# VHH against a DUF2493 domain protein: substitution notes

The target was the DUF2493 domain-containing protein from Nocardia pulmonis, and the sequence may be one domain of it. The binder was a 116-residue nanobody (VHH). Both chains are numbered sequentially from their first residue, not by an antibody scheme.

Target: MNGYRLVIFMGTRINHLRLRRVVVAELEREQALAHEAAKALFVAVGDCPSGVDGYVRGWCAAHLARSDWRVFEADWARYGRAAGPIRNRAMCRAYSDADTAVGLPSSWDRALSKGTWDCLDAADELGLPTRVIGPEVWR

Starting binder: EVQLVESGGGLVQAGGSLGLSCSASGLTSPSPLTGWYRQAPGKQREFVARINIIGRTKYADTVKGRFTISRDNAKNTVYLQMNSLKPEDTAVYYCSSLTSSAEEYWGQGTLVTVSS

Computed backbone of the complex, before any changes:
Amino acid sequence: MNGYRLVIFMGTRINHLRLRRVVVAELEREQALAHEAAKALFVAVGDCPSGVDGYVRGWCAAHLARSDWRVFEADWARYGRAAGPIRNRAMCRAYSDADTAVGLPSSWDRALSKGTWDCLDAADELGLPTRVIGPEVWR
Amino acid sequence: EVQLVESGGGLVQAGGSLGLSCSASGLTSPSPLTGWYRQAPGKQREFVARINIIGRTKYADTVKGRFTISRDNAKNTVYLQMNSLKPEDTAVYYCSSLTSSAEEYWGQGTLVTVSS
Repeated sequence: MNGYRLVIFMGTRINHLRLRRVVVAELEREQALAHEAAKALFVAVGDCPSGVDGYVRGWCAAHLARSDWRVFEADWARYGRAAGPIRNRAMCRAYSDADTAVGLPSSWDRALSKGTWDCLDAADELGLPTRVIGPEVWR
Repeated sequence: EVQLVESGGGLVQAGGSLGLSCSASGLTSPSPLTGWYRQAPGKQREFVARINIIGRTKYADTVKGRFTISRDNAKNTVYLQMNSLKPEDTAVYYCSSLTSSAEEYWGQGTLVTVSS
């Protein structure tokens, strides 16, 4: 068996200083859970330049070996407006046996945070355990 | 260009064993997910087994306990060890790889025939 705790992160594109603190806290929580189990942390995350994806990638680059995290890229040139959803489903499919998926939407109203809820729906369809951190924590 | 090449197919008697390989070229990093599928004549392609980059696996119920998937990231190769083979395992076996840019590649397939 491998020695990883595997976690997928997903969330809003909104940049916010309190959101960054929450994302870092959640990453530290997952790292502590991995270390308590004598495992390393492996993180999967999207390539959105801002918001949760950006904060997660920044933290991973500073705190993890490059082999311990993977970015899934949206191909806008090929898929246009469908690129994000296609990337989200590929990420969840590749890691459908993740220990958890952590989502940070900008709203409990799914219409106001469509990208994040699409990713959470992809995780749910695959039976991934999910944790949703509501916007009231940081907005 | 990513290319997947399966090898190891052949004819084997029921109860026997056979090992398949899927070698990838053109990848810039190890694939997040590689899987084996099979297609018998006149049937739809079906899932057999998959393995992700950190070595976690999943199997179809029909092969669980008899087949083992593994990977060697240094060689960009994924293996399928098939034990206790049955005539119903007869099929063309395909490997498939999903990249981190959501591209899916398929090999040409390798035929496995299990005779009784």

All structures and binding outcomes on this page were computed; none was measured.

## The site

The modelled site on the target mixed greasy and charged surface. Y4, L6 and F42 formed a hydrophobic patch, and R70, V71 and F72 lay along a strand leading to the acidic loop residues E73 and D75. One helix offered R78, Y79 and I86, and another offered A90, R93 and A94. The loop from Y95 to D99 added an aromatic ring, polar groups and two acids.

The starting binder met this surface with all three CDRs. In CDR1, P32 and L33 sat on F72 and the R93/A94 helix. In CDR2, R50 to R56 covered the hydrophobic patch and the Y95–D99 loop. In CDR3, L98 to E104 lay across the strand and both helices.

## P32K

P32, in CDR1, packed against the target's F72. The substitution replaced a compact, nonpolar ring with a long, positively charged chain.

When P32K was introduced into the parent, binding to the target was predicted to decline sharply. The parent was unchanged. The model settled on no reliable placement, so no new contacts could be read. Lysine's charge was probably a poor match for the aromatic F72.

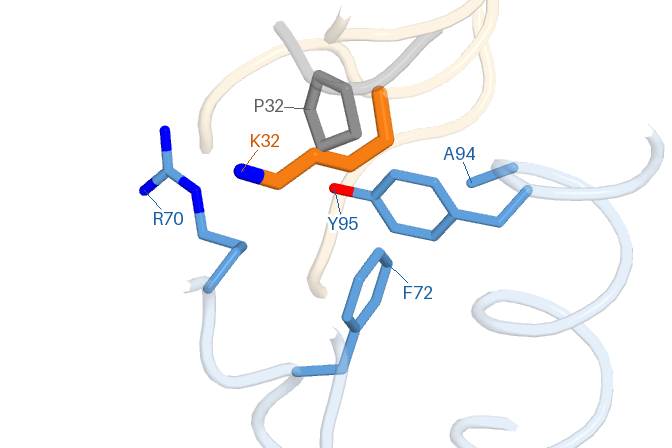
Close-up of P32K near target residues R70, F72, A94 and Y95, with the old side chain in gray, the new one in orange and the target's residues in blue. Here and below, any dashes link polar atoms that lie close in one sampled model; the description keeps to bonds found in a majority of the models.

## I54D

I54, in CDR2, sat on the target's hydrophobic patch, touching Y4, L6 and F42. Aspartate is smaller and negatively charged.

I54D was predicted to make the binder bind the target far worse, and it was not carried forward. Again the complex had no trustworthy pose. The likely reason is that a charged group was buried against greasy side chains with nothing there to pair with it.

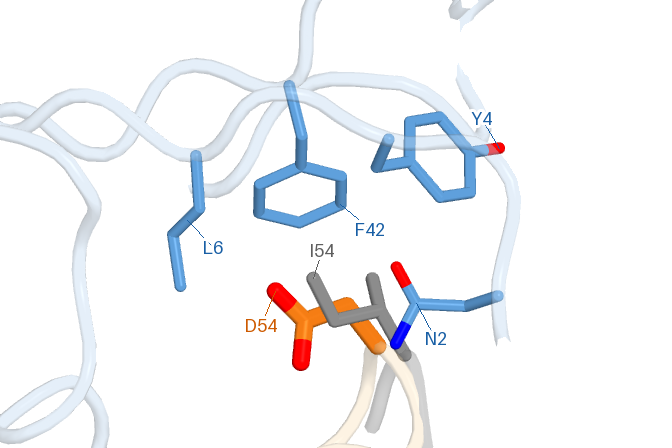
Close-up of I54D, laid onto the earlier design's pose, with target residues N2, Y4, L6 and F42.

## L33I + L98I

L33 (CDR1) packed on the target's R93 and A94, and L98 (CDR3) packed on A90, R93 and A94. Both leucines became isoleucine, which is equally greasy but branches closer to the backbone.

The L33I + L98I candidate was predicted to bind the target far worse, so the parent stayed. No dependable pose emerged. Because hydrophobicity was kept, side-chain shape is the likelier problem, though the pair cannot show which position was responsible.

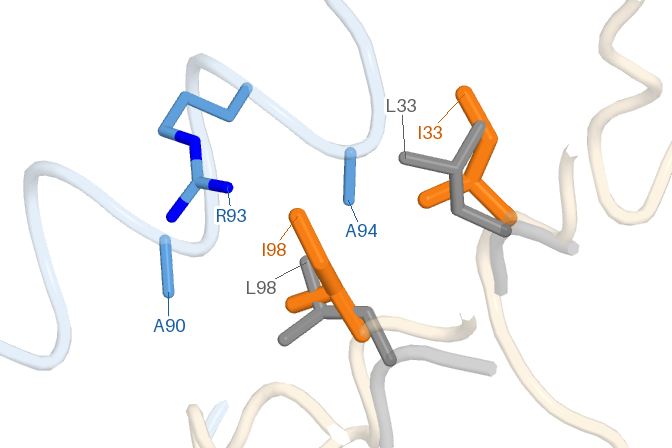
Close-up of L33I and L98I with target residues A90, R93 and A94.

## S29T + L33Q

S29, in CDR1, made only marginal contact with the target's R70, while L33 packed on R93 and A94. The first substitution added a methyl group; the second exchanged a greasy side chain for a polar one.

The S29T + L33Q candidate was expected to bind the target much less tightly than the parent, which was retained. Its pose was too uncertain to interpret. Loss of the nonpolar side chain at 33 is the more plausible cause, but the two changes were not separated.

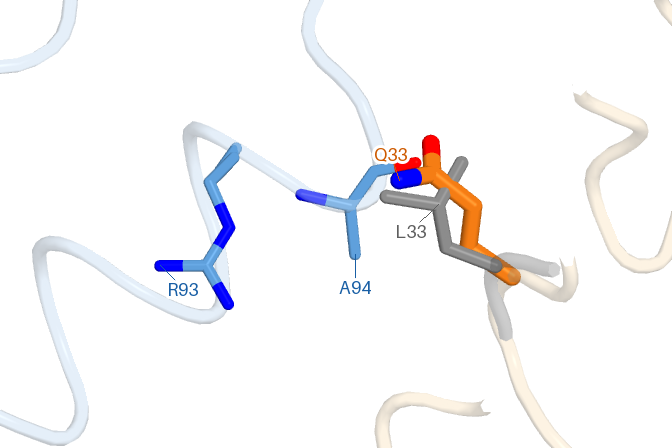
Close-up of L33Q with target residues R93 and A94.

## S100D

S100, in CDR3, packed on the target's R70 and F72, and its backbone hydrogen-bonded to the backbone of E73.

The computed log for S100D read: binder likely tighter than the parent. It became the new parent. In the model, D100 formed a salt bridge with R70 and kept the backbone link to E73, while N52 lost its packing on Y95 and L98 its packing on R93. The likely reason is that a larger polar side chain had more to offer this strand than serine did; this candidate alone could not show whether the charge was essential.

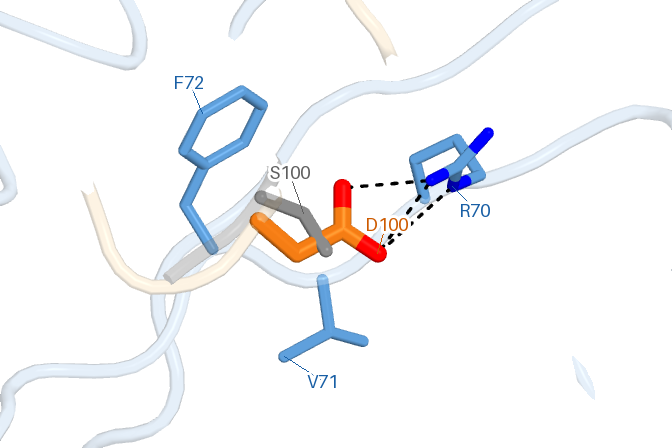
Close-up of S100D with target residues R70, V71 and F72.

## T99I + E103R

Both positions are in CDR3. T99 only grazed the target's F72. E103 formed a salt bridge with R78 but also sat near the like-charged D75.

Record for the set T99I + E103R: predicted to underperform the parent by a wide margin. It was dropped. I99 made no lasting contact with the target, and R103 packed on R78, placing two positive charges close together. That repulsion, with the salt bridge gone, is a reasonable explanation, but T99I may have contributed.

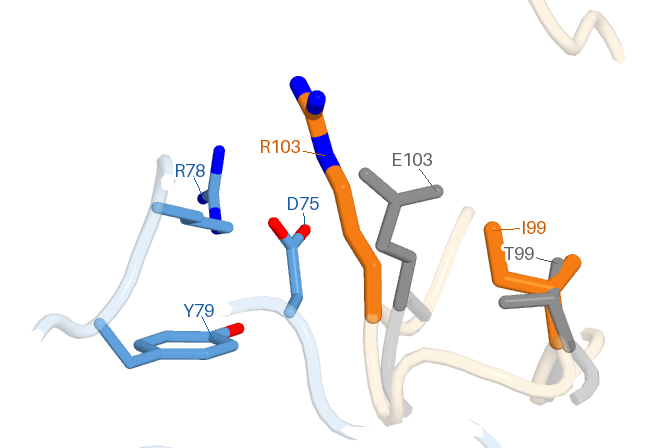
Close-up of T99I and E103R with target residues D75, R78 and Y79.

## I53D + I54T

These neighbors are in CDR2. I53 packed on the target's F42 and Y95, and I54 on Y4, L6 and F42. The pair introduced an acid at 53 and a smaller, partly polar side chain at 54.

When I53D + I54T was introduced into the parent, binding to the target was predicted to improve, and the candidate became the parent. D53 formed a salt bridge with R70 and both hydrogen-bonded to and packed on Y95. T54 kept all three of isoleucine's contacts. Elsewhere, P32 gained packing on R70, and N52 gained packing on Y95 and a hydrogen bond to the backbone of A94. The new charge pairing with R70 probably helped, although the pair did not isolate it.

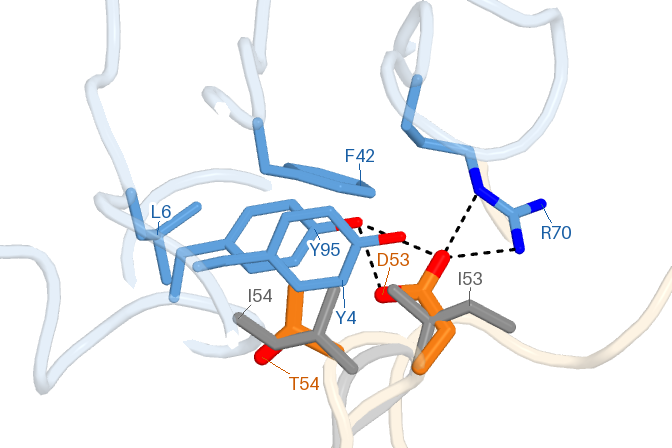
Close-up of I53D and I54T with target residues Y4, L6, F42, R70 and Y95.

## T99A

T99 was tested alone here. It still made only slight contact with the target's F72, and alanine removed its hydroxyl and a methyl group.

T99A was predicted to make the binder bind the target worse, and the parent stood. A99 had no steady target contact. Other binder residues lost some of theirs: S29 its hydrogen bond to R70, D100 its packing on R70, and L98 its packing on R93. Such a small direct contact does not explain the decline; the effect may have been indirect.

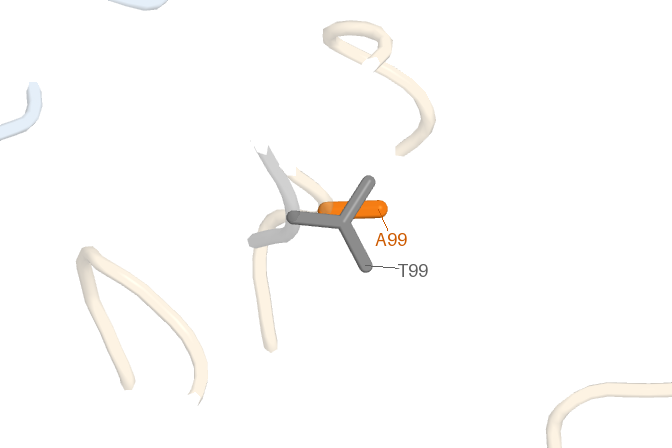
Close-up of T99A, where no target residue is close enough to be drawn.

## N52Y + D53G

In CDR2, N52 hydrogen-bonded to the backbone of the target's A94 and packed on Y95. D53 held its salt bridge with R70 and its contacts with Y95. The substitutions put a bulky aromatic at 52 and removed the side chain at 53.

The N52Y + D53G candidate was predicted to bind the target far worse, and it was set aside. No pose was firm enough to describe. Glycine cannot replace aspartate's charge, which probably mattered, but tyrosine's bulk may have done harm too.

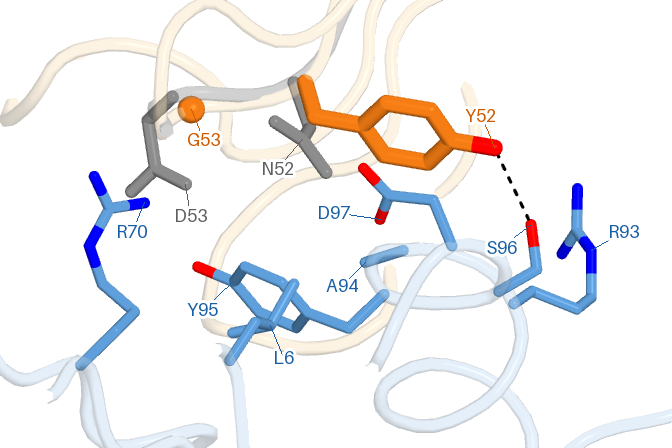
Close-up of N52Y and D53G with target residues L6, R70, R93, A94, Y95, S96 and D97.

## R50K

R50, in CDR2, hydrogen-bonded to the target's S96 and formed a salt bridge with D97. Lysine kept the positive charge on a slimmer end group.

The R50K candidate was expected to bind the target more tightly than the parent, and it took over that role. K50 kept the hydrogen bond to S96 but not the salt bridge with D97. The listed contacts therefore do not account for the gain.

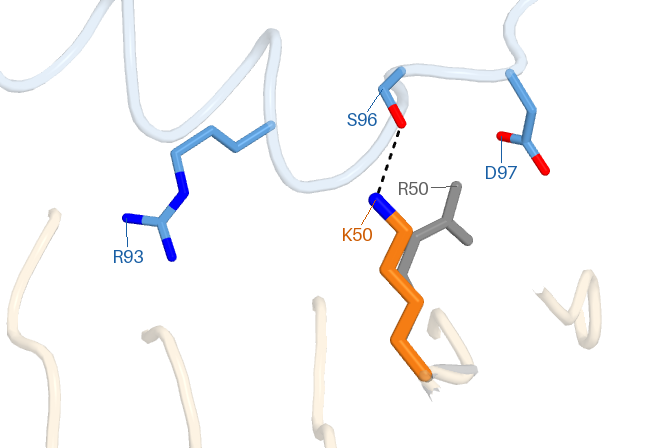
Close-up of R50K with target residues R93, S96 and D97.

## D100N

D100 packed on the target's R70 and F72, formed a salt bridge with R70 and kept its backbone link to E73. Asparagine is nearly the same size but uncharged.

The computed log for D100N read: binder likely on par with the parent. The parent was kept. N100 traded the R70 salt bridge for a hydrogen bond to the backbone of V71, and still packed on F72 and paired with E73. The new polar contact may have offset the lost charge pairing.

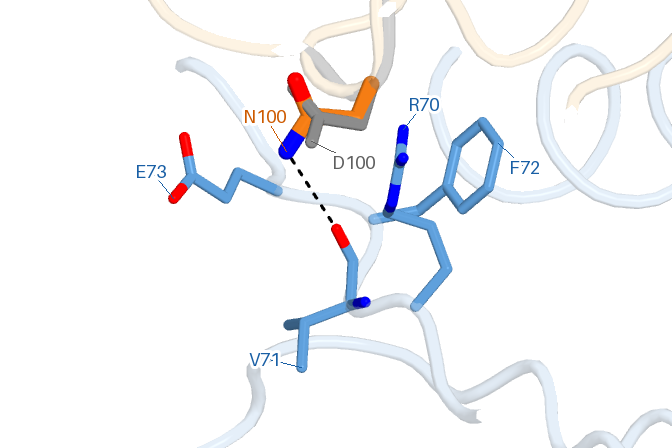
Close-up of D100N with target residues R70, V71, F72 and E73.

## N52L

N52 hydrogen-bonded to the backbone of the target's A94 and packed on Y95. Leucine is similar in size but greasy.

Record for N52L: predicted to underperform the parent, which was unchanged. L52 still packed on Y95 but could not make the hydrogen bond, the likeliest reason for the loss. L98 gained packing on A94, while T54 lost its contact with L6 and R56 its packing on D97.

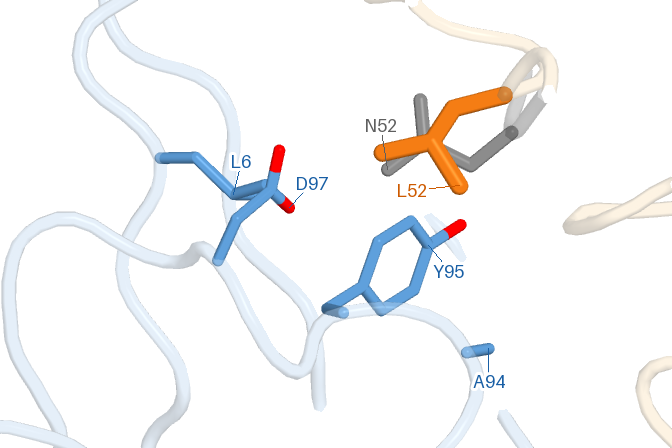
Close-up of N52L with target residues L6, A94, Y95 and D97.

## D53I

This substitution restored the starting residue at 53 while T54 stayed in place. D53 was bridging to the target's R70 and contacting Y95.

When D53I was introduced into the parent, binding to the target was predicted to decline sharply. It was not adopted. I53 packed on F42 and Y95, but N52 lost both its hydrogen bond to A94 and its packing on Y95, and L98 lost its packing on R93. Losing the negative charge opposite R70 is the probable cause.

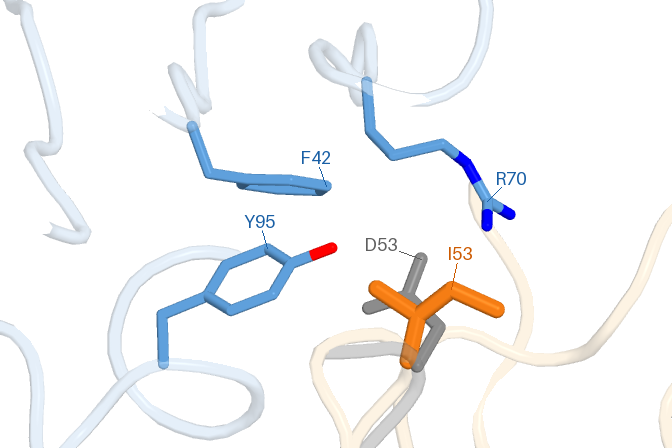
Close-up of D53I with target residues F42, R70 and Y95.

## K50R + D100N

K50 hydrogen-bonded to the target's S96, and D100 bridged to R70. The pair restored arginine at 50 and put asparagine at 100 again.

K50R + D100N was predicted to make the binder bind the target no differently, so the parent remained. R50 kept the bond to S96, and N100 again hydrogen-bonded to the backbone of V71 while packing on F72. Position 50 apparently tolerates either basic residue in this setting.

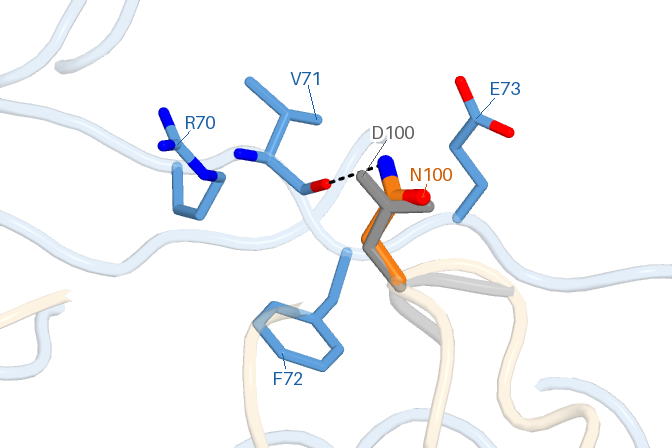
Close-up of D100N in the K50R + D100N candidate, with target residues R70, V71, F72 and E73.

## R56V

R56, in CDR2, hydrogen-bonded to the backbone of the target's Y4 and D97, packed on L6 and D97, and formed a salt bridge with D99. Valine is short and uncharged.

The R56V candidate was predicted to bind the target far worse, and the parent held. V56 kept only packing on D97. N52 and L98 also lost contacts, with Y95 and R93 respectively, while E103 gained packing on R78. Valine could supply neither the charge nor the hydrogen bonds, which probably explains the drop.

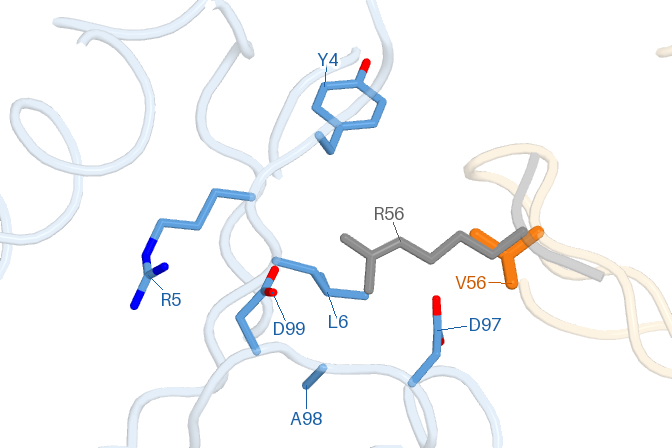
Close-up of R56V with target residues Y4, R5, L6, D97, A98 and D99.

## S101T

S101, in CDR3, lay at the edge of the interface, with only faint contact to the target's E73, D75 and Y79. Threonine added one methyl group.

The S101T candidate was expected to bind the target as well as the parent, which was left unchanged. T101 made the same faint contacts, so a small addition here probably had little to act on.

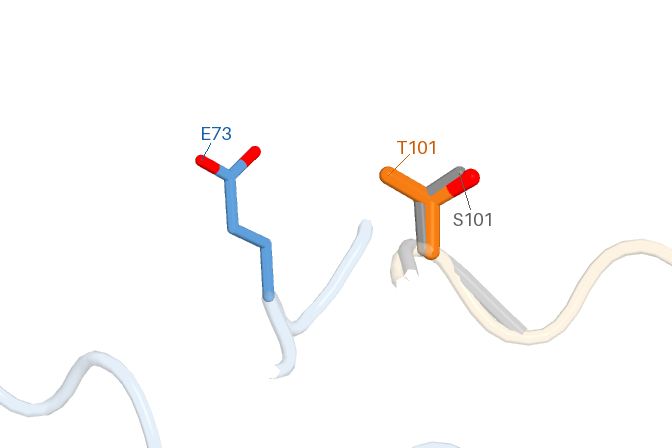
Close-up of S101T with target residue E73.

## The best design

The best design was the parent carrying R50K, I53D, I54T and S100D. It was predicted to bind far better than the starting binder, with a confidently modelled interface.

Final binder: EVQLVESGGGLVQAGGSLGLSCSASGLTSPSPLTGWYRQAPGKQREFVAKINDTGRTKYADTVKGRFTISRDNAKNTVYLQMNSLKPEDTAVYYCSSLTDSAEEYWGQGTLVTVSS

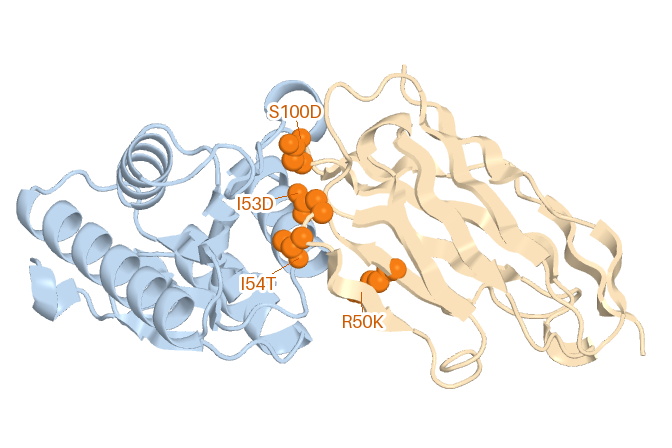
The whole final complex, with the target in pale blue, the binder in pale orange and the side chains that differ from the start as orange spheres.

## What this target wants from a binder

The predictions favor an acid at binder position 53, facing the target's R70 and beside Y95; isoleucine there was much worse once T54 was in place. They also favor arginine at 56, which serves the backbone of Y4 and D97 and the charge of D99, and asparagine at 52, which reaches the backbone of A94.

Position 54 needs a side chain that can rest on Y4, L6 and F42. Threonine managed this alongside D53, whereas aspartate was a poor fit in the starting binder. Position 100 favors a polar side chain larger than serine, and aspartate and asparagine looked equivalent in the later parent. Position 50 suits a basic residue near S96, with any preference for lysine unsettled.

In CDR1, proline at 32 suits F72 better than lysine does. Leucine at 33 and 98 appears to suit the A90–A94 helix, though the replacements there were tested only in combination. Threonine at 99 is worth keeping over alanine, for reasons the contacts leave unclear.

The predictions advise against placing charge on the hydrophobic patch, removing the acid that faces R70, or trimming R56. A positive charge at 103, near R78, also looks unwise, although it was tried only together with T99I.